Student: The target is a DUF4440 domain-containing protein from Burkholderiaceae: MQEDFQQAVEAIERVRCEATLGDDWTTLAQIFSNELAFVHSTGYVHDKIGYLDFLRTRVKTLRISRPASPTCKIMRGGVLVFGPIDQQMERRADAGIVNVSGWTTQLWTRNDNAWKLIHQQSTRRSE

The starting design is an 83-residue minibinder: SVEDLTFEEAVAKSRNALAIIKAMIGSMKVSDKRRKELRKELKKLEKEYKKYGKNNHKELLKVYVRIKSFADDIVVERIANGQ

A model of the two together, with the target as the first chain:
């Protein structure tokens, strides 16, 4: 049971990364909870629609990698996922390249046999 | 969607977004000249919010869209500056 939830969340997080890389808005919209809060390291918070619009209009993600396996904590009502992430993005307005190293904290919930991302929060990682 | 916001929701969301934008500009790693330019744009949006936030739902929604767009531009600029 606990290993099944961890494996499922690790798999859906991989799908989130692949969908982001592929501009797969349909898959991202299926993964994101309608109650999503996406907290950027900049301090700004997007809801689901705002974050999808941000990805569509502001940045193209070129590369995502996790330099270490995230920690998963199974809790009543969801799975907390914490770990480092590296991203390379291209600004859509001028093709400028941006590299970000961060820590992400995610909360995944399970609704009707589907995992949904309800919260993601980022902090800059100095290394 | 923006079109579905009540007047009270648009007021609250615009106020909150403007406050966050102000904080983001204050902590950006940009030149004094660039920060002044960003603050000038913020003041323009604040004036429009103040003008329409009393009782003009339709125009306030238009201002809120512009506030969101400005916030997104600042998010991108902060990320590009290593923030």
């Amino acid at each position: 049971m606990q290993e099944d939830f961890q494996q499922a969340v690790e798999a859906i997080e991989r799908v989130r990364c692949e969908a982001t890389l592929g501009d797969d808005w349909t898959t991202l919209a299926q993964i994101f909870s309608n109650e999503l809060a996406f907290v950027h390291s900049t301090g700004y918070v997007h809801d689901k629609i705002g974050y999808l619009d941000f990805l569509r209009t502001r940045v193209k993600t070129l590369r995502i990698s996790r330099p270490a396996s995230p920690t998963c904590k199974i809790m009543r009502g969801g799975v907390l996922v914490f770990g480092p992430i590296d991203q390379q993005m291209e600004r859509r307005a001028d093709a400028g390249i941006v590299n970000v190293s961060g820590w992400t904290t995610q909360l995944w919930t399970r609704n009707d046999n589907a995992w949904k991302l309800i919260h993601q929060q980022s902090t800059r990682r100095s290394e | 969607s923006v079109e579905d916001l009540t007047f009270e929701e648009a007021v609250a969301k615009s106020r909150n977004a403007l406050a966050i934008i102000k904080a983001m500009i204050g902590s950006m790693k940009v030149s004094d000249k660039r920060r002044k330019e960003l603050r000038k744009e913020l003041k323009k949006l604040e004036k429009e919010y103040k003008k329409y936030g009393k009782n003009n739902h339709k125009e306030l929604l238009k201002v809120y869209v512009r506030i969101k767009s400005f916030a997104d531009d600042i998010v991108v600029e902060r990320i590009a500056n290593g923030q």

Where do they meet?

Tutor: Every structure and outcome here is computed, and none is measured. Binder helix 3 supplies most of the interface. Its S69, D72 and D73 make polar contacts with target R58 and H46, while A71, V75 and V76 cover target Y44 and F54. Further along, binder R78, I79, A80 and Q83 reach target T42, V98, R91, S41 and R124. From binder helix 1, I20 and M24 lean on target Y44.

Student: With that as the baseline, what does D72Q+V76Y do?

Tutor: It brings a large predicted loss. Binder D72 hydrogen-bonds to target H46 and lies against F54 and R58, while V76 nestles among target F54, R58 and R91. The variant cannot be placed reliably. Lost charge or added bulk could be responsible.

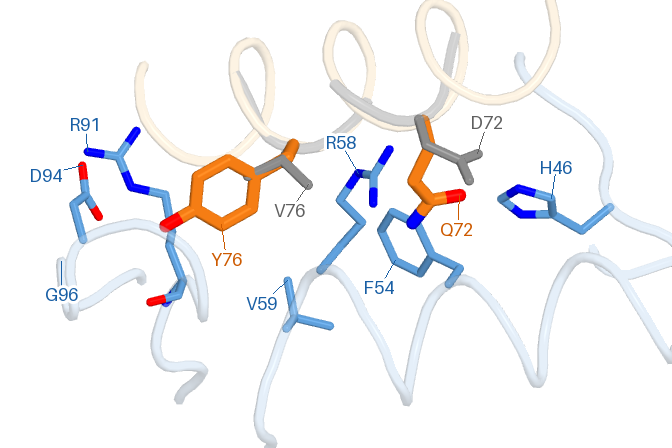
D72Q+V76Y overlaid on the baseline pose near target H46, F54 and R58, with old side chains gray, new ones orange and target residues blue. Throughout, dashed lines are the polar contacts of just the one model drawn; the text follows the consensus of the predictions, so the two can differ.

Student: How about V76M+G82D?

Tutor: This pair is expected to hurt. M76 keeps target F54 and R91 but trades R58 for V59, and binder A80 loses R91. In the binder's terminal loop, D82 gains a backbone hydrogen bond to target R124, and I79 picks up target T42. Perhaps the longer methionine shifts the helix, but neither substitution is tested alone.

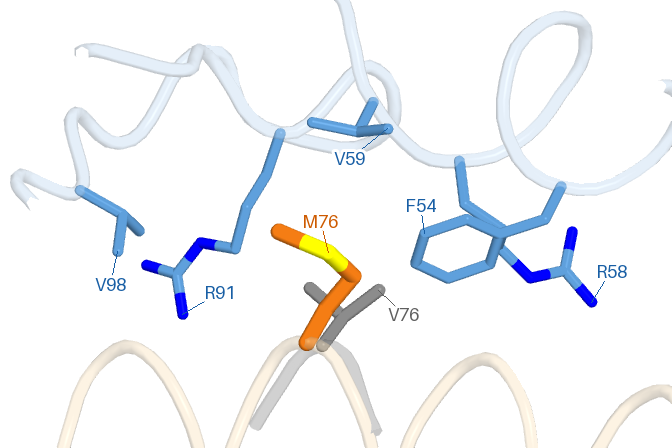
V76M among target F54, R58, V59 and R91.

Student: And I20W+M24T, on helix 1?

Tutor: Predicted affinity is about unchanged, so the baseline stays. W20 covers target G43 as well as Y44, while the shorter T24 loses hold of T42 and Y44. Salt bridges appear from binder K13 and K68 to target D47 and D53, and binder Q83 loses its bond to R124. Gains and losses may cancel.

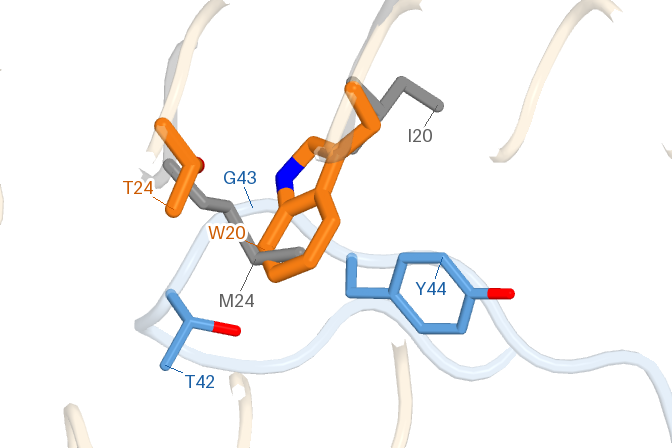
I20W+M24T beside target T42, G43 and Y44.

Student: What happens with S69V alone?

Tutor: Predicted affinity falls sharply. Binder S69 hydrogen-bonds to target R58 through both backbone and side chain. Valine has no hydroxyl, and no dependable binding arrangement emerges, suggesting that this small polar side chain helps anchor the helix.

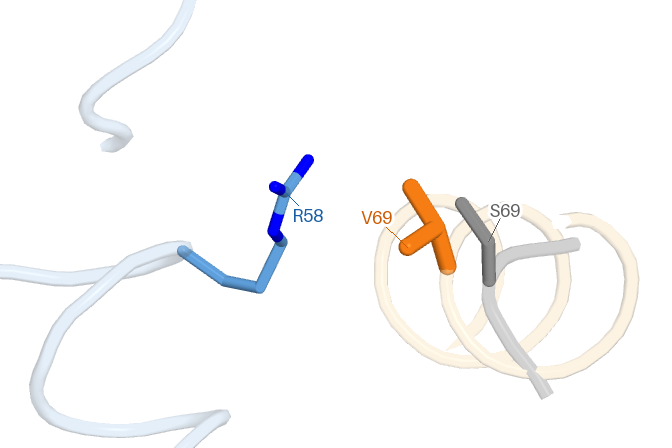
S69V next to target R58.

Student: What about R78K+I79K?

Tutor: It scores far below the baseline. Binder R78 rests against target T42 and I79 against V98, and the variant's position is uncertain. Lysine at 79 would bring charge to a nonpolar contact, a plausible cost, though losing the arginine may matter too.

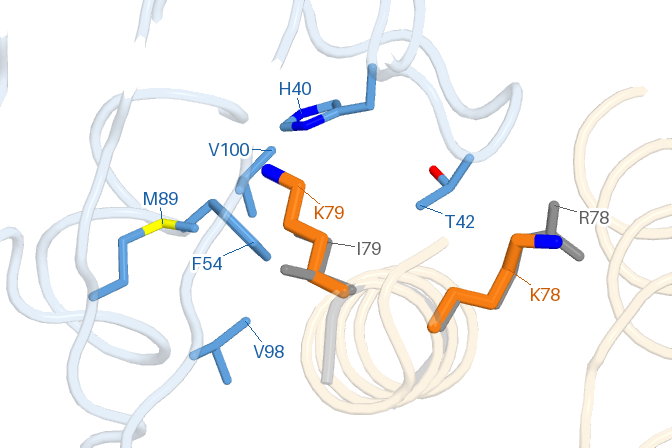
R78K+I79K overlaid on the baseline pose near target T42, M89, V98 and V100.

Student: How does D72W+V75Q fare?

Tutor: It is predicted to impair binding severely, and the placement becomes unreliable. Tryptophan replaces the carboxylate that bonds to target H46, while glutamine puts a polar group where binder V75 meets the rings of target Y44 and F54. Either could be a mismatch.

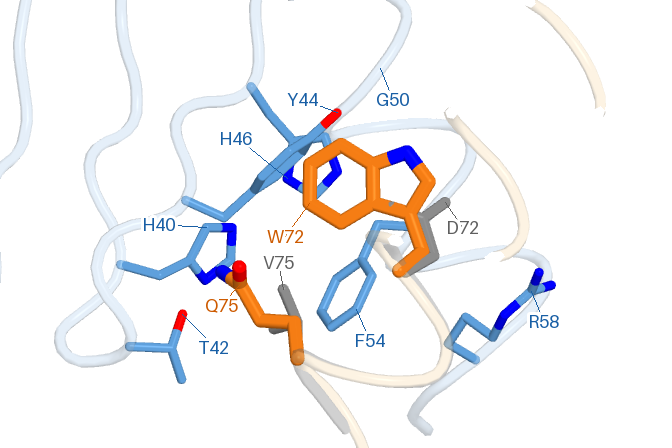
D72W+V75Q overlaid on the baseline pose near target Y44, H46, F54 and R58.

Student: And D72Y+V76D?

Tutor: The result is a large predicted loss, with no trustworthy complex. Moving the acid from binder position 72 to 76 keeps it near target R58, but probably presses charge against F54 while giving up the aspartate's bond to H46.

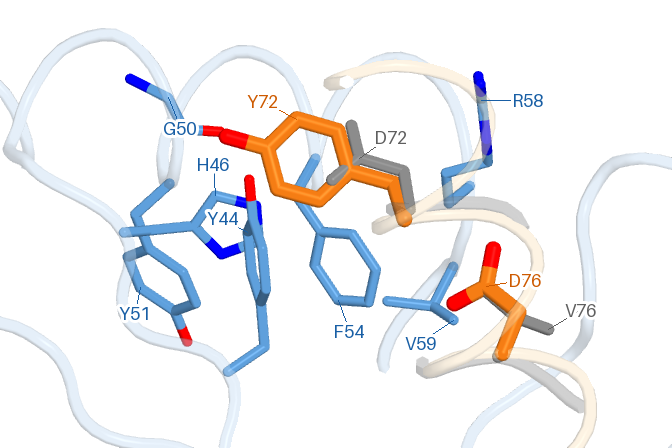
D72Y+V76D overlaid on the baseline pose near target H46, F54, R58 and V59.

Student: What does V76Y+G82E give?

Tutor: It is expected to hurt badly, leaving the docking unresolved. Binder G82 only grazes target R124, whereas V76 sits amid F54, R58 and R91. Both steps containing V76Y lose heavily, so I suspect the tyrosine is too big, though it is never isolated.

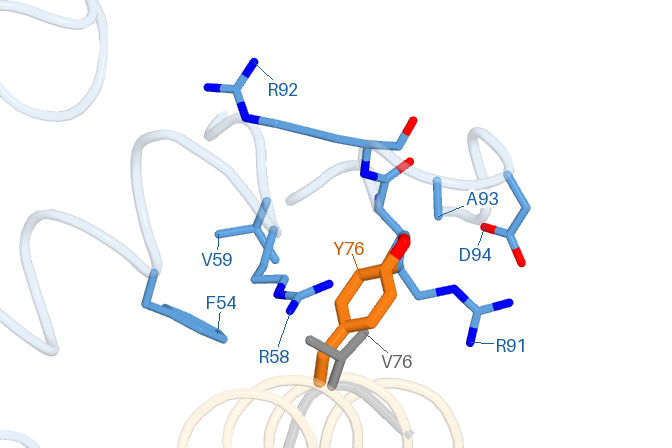
V76Y near target F54, R58, V59 and R91.

Student: Where does I20L+V75W land?

Tutor: Far below the baseline in predicted binding. Binder I20 and V75 both touch target Y44, and the variant has no settled position. Leucine is a mild change, so the likelier trouble is fitting tryptophan where valine meets target Y44 and F54.

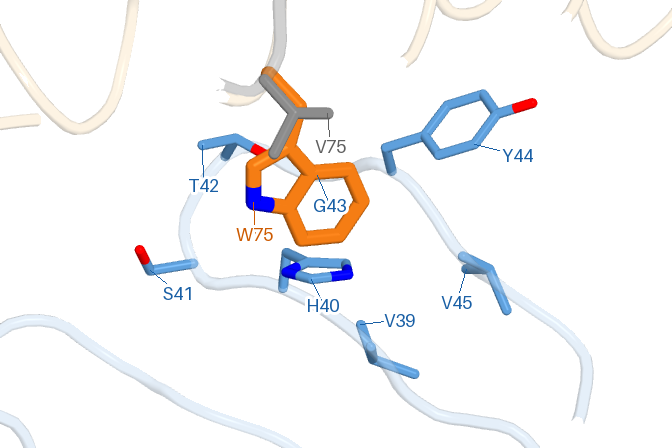
V75W overlaid on the baseline pose near target H40, T42 and Y44.

Student: What does I79L do by itself?

Tutor: It is predicted to improve binding, and becomes the baseline. Binder I79 touched target V98, whereas L79 lies against T42. Binder V75 also gains T42, while A80 loses target R91. Leucine is just as large and nonpolar but branches farther from the backbone, which may seat this end of the helix better.

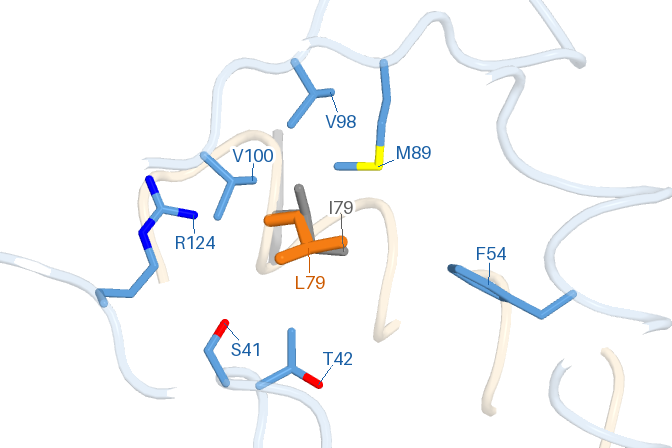
I79L amid target T42, F54, V98 and R124.

Student: With L79 in place, what about A80V?

Tutor: Predicted affinity falls. Binder A80 only brushes target R91 and V98. Valine makes fuller contact with R91, while binder M24 loses target T42. These contacts don't clearly explain the drop, though valine does suit a helix less well than alanine.

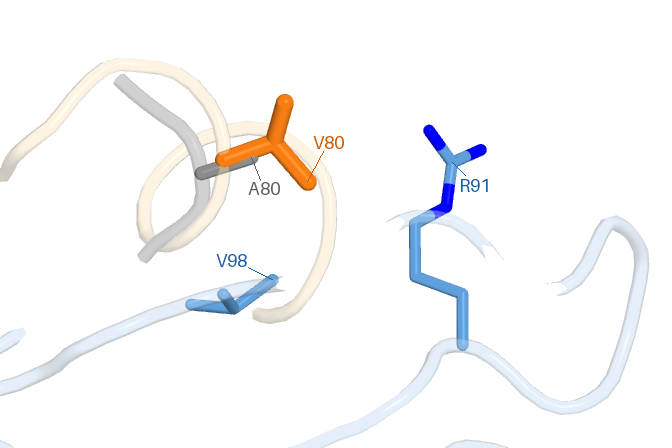
A80V beside target R91 and V98.

Student: And S69W+D72Q?

Tutor: That scores far below the baseline, with no reliable fit to the target. It removes both the hydroxyl that bonds to target R58 and the negative charge beside H46 and R58. Losing the serine was already costly alone, so the glutamine's share is unclear.

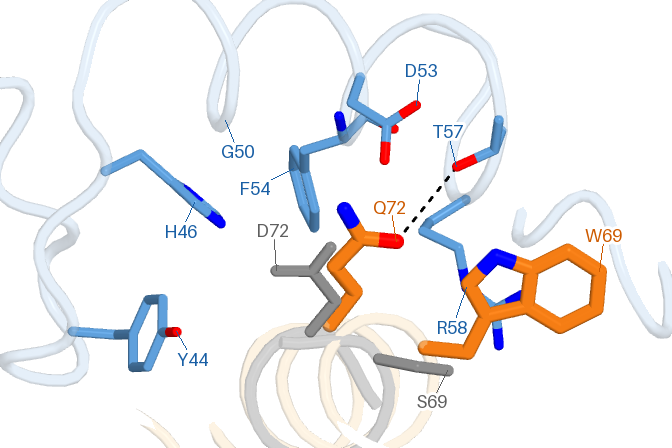
S69W+D72Q near target H46, F54 and R58.

Student: How does V75F do?

Tutor: It is predicted to impair binding greatly. F75 keeps target Y44 and F54 and trades T42 for H40. Binder D72 gains hydrogen bonds to Y44 and L79 reaches V98, but binder M24, R78 and L79 all lose contacts with T42, including R78's hydrogen bond to its backbone. The ring seems to pry the binder off that target loop.

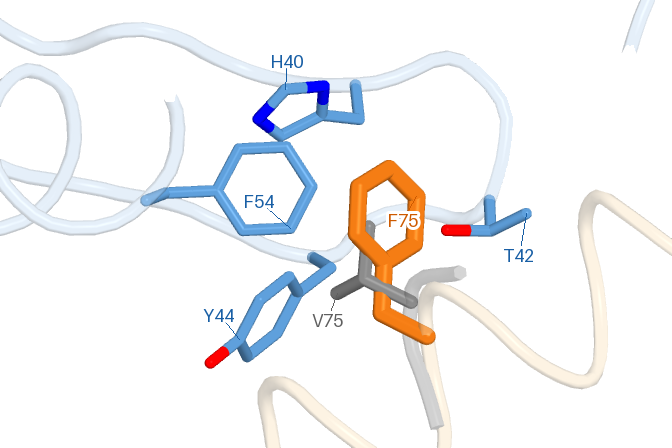
V75F among target H40, T42, Y44 and F54.

Student: What comes of I20D+L79A?

Tutor: A predicted loss. D20 still touches target Y44, but now offers charge to an aromatic face. A79 gives up target T42 and makes a backbone hydrogen bond to R124. Binder M24 and V75 also lose T42, while V76 gains target V59. Reduced nonpolar coverage at either position could explain it.

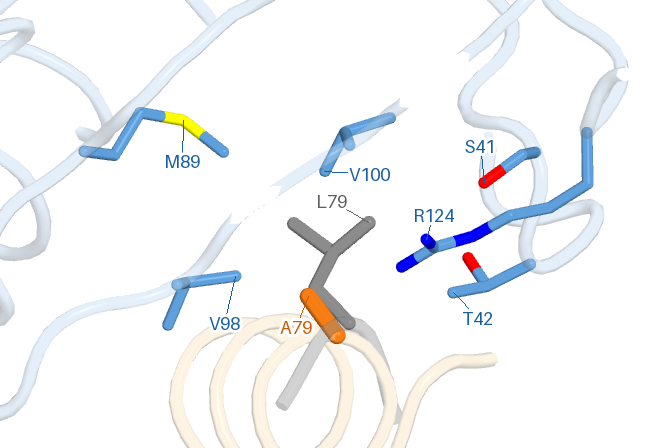
L79A near target T42, V98 and R124.

Student: What about K68L+Q83E?

Tutor: Predicted affinity rises sharply, and this becomes the baseline. Binder K68 had no lasting contact, and L68 only skims target Y44. In the previous baseline, Q83 made a backbone hydrogen bond to target S41; E83 keeps it and adds one to R124. Binder M24 and V75 lose target T42. These shifts are modest for such a gain. Less positive charge may suit this arginine-rich site, but neither substitution can take the credit alone.

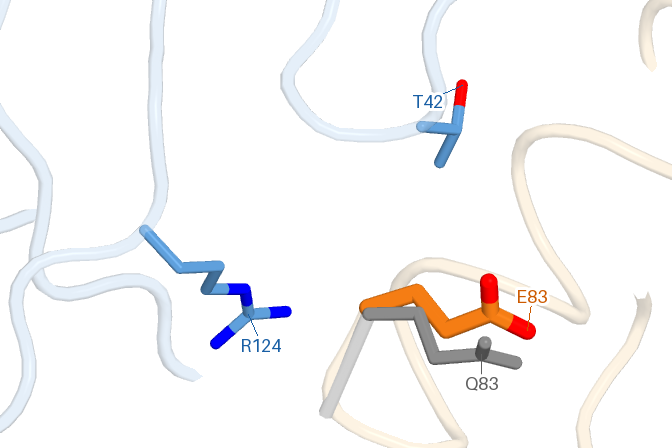
Q83E near target T42 and R124.

Student: And M24W+D73Q?

Tutor: It is expected to hurt greatly, and its placement is too uncertain to read. Binder D73 forms a salt bridge with target R58 that neutral glutamine cannot keep, and tryptophan may crowd target Y44 where M24 rested. The two effects cannot be separated.

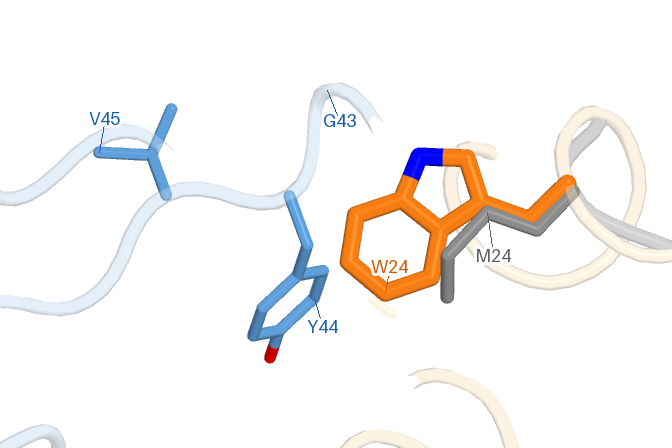
M24W overlaid on the baseline pose near target G43, Y44 and V45.

Student: Which design is best overall?

Tutor: The one carrying K68L+I79L+Q83E, which scores far above the start and has a confidently predicted interface: SVEDLTFEEAVAKSRNALAIIKAMIGSMKVSDKRRKELRKELKKLEKEYKKYGKNNHKELLKVYVRILSFADDIVVERLANGE

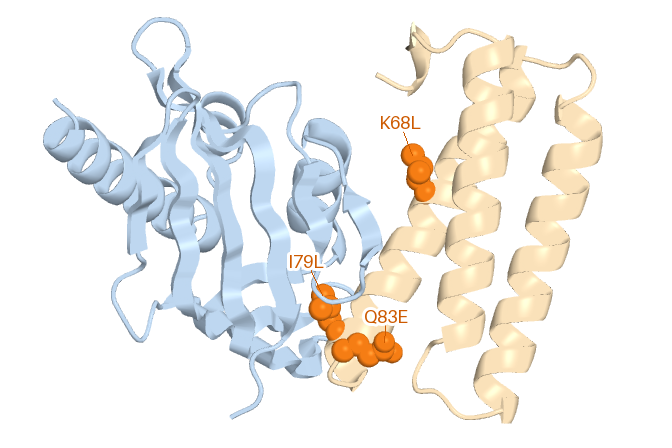
The final complex, with the target pale blue, the binder pale orange and side chains that differ from the start as orange spheres.

Student: So what does this target want from a binder?

Tutor: The predictions favor a helix with polar partners for target R58 and H46: serine at binder position 69 and aspartates at 72 and 73, though the aspartates change only in pairs with other positions. They favor compact nonpolar side chains against target Y44, F54 and R91, with valine at 75 and 76 and alanine at 80. Leucine at 79 joins R78 against target T42. Leucine at 68 and glutamate at 83 are favored together, with the binder's tail bonding to target S41 and R124. Helix 1 covers Y44 and tolerates some change.

They disfavor removing the polar groups around target R58, and putting aromatic bulk or polar side chains at 75 or 76. Extra contact alone is not enough, as A80V and V75F both make new contacts yet lower predicted affinity.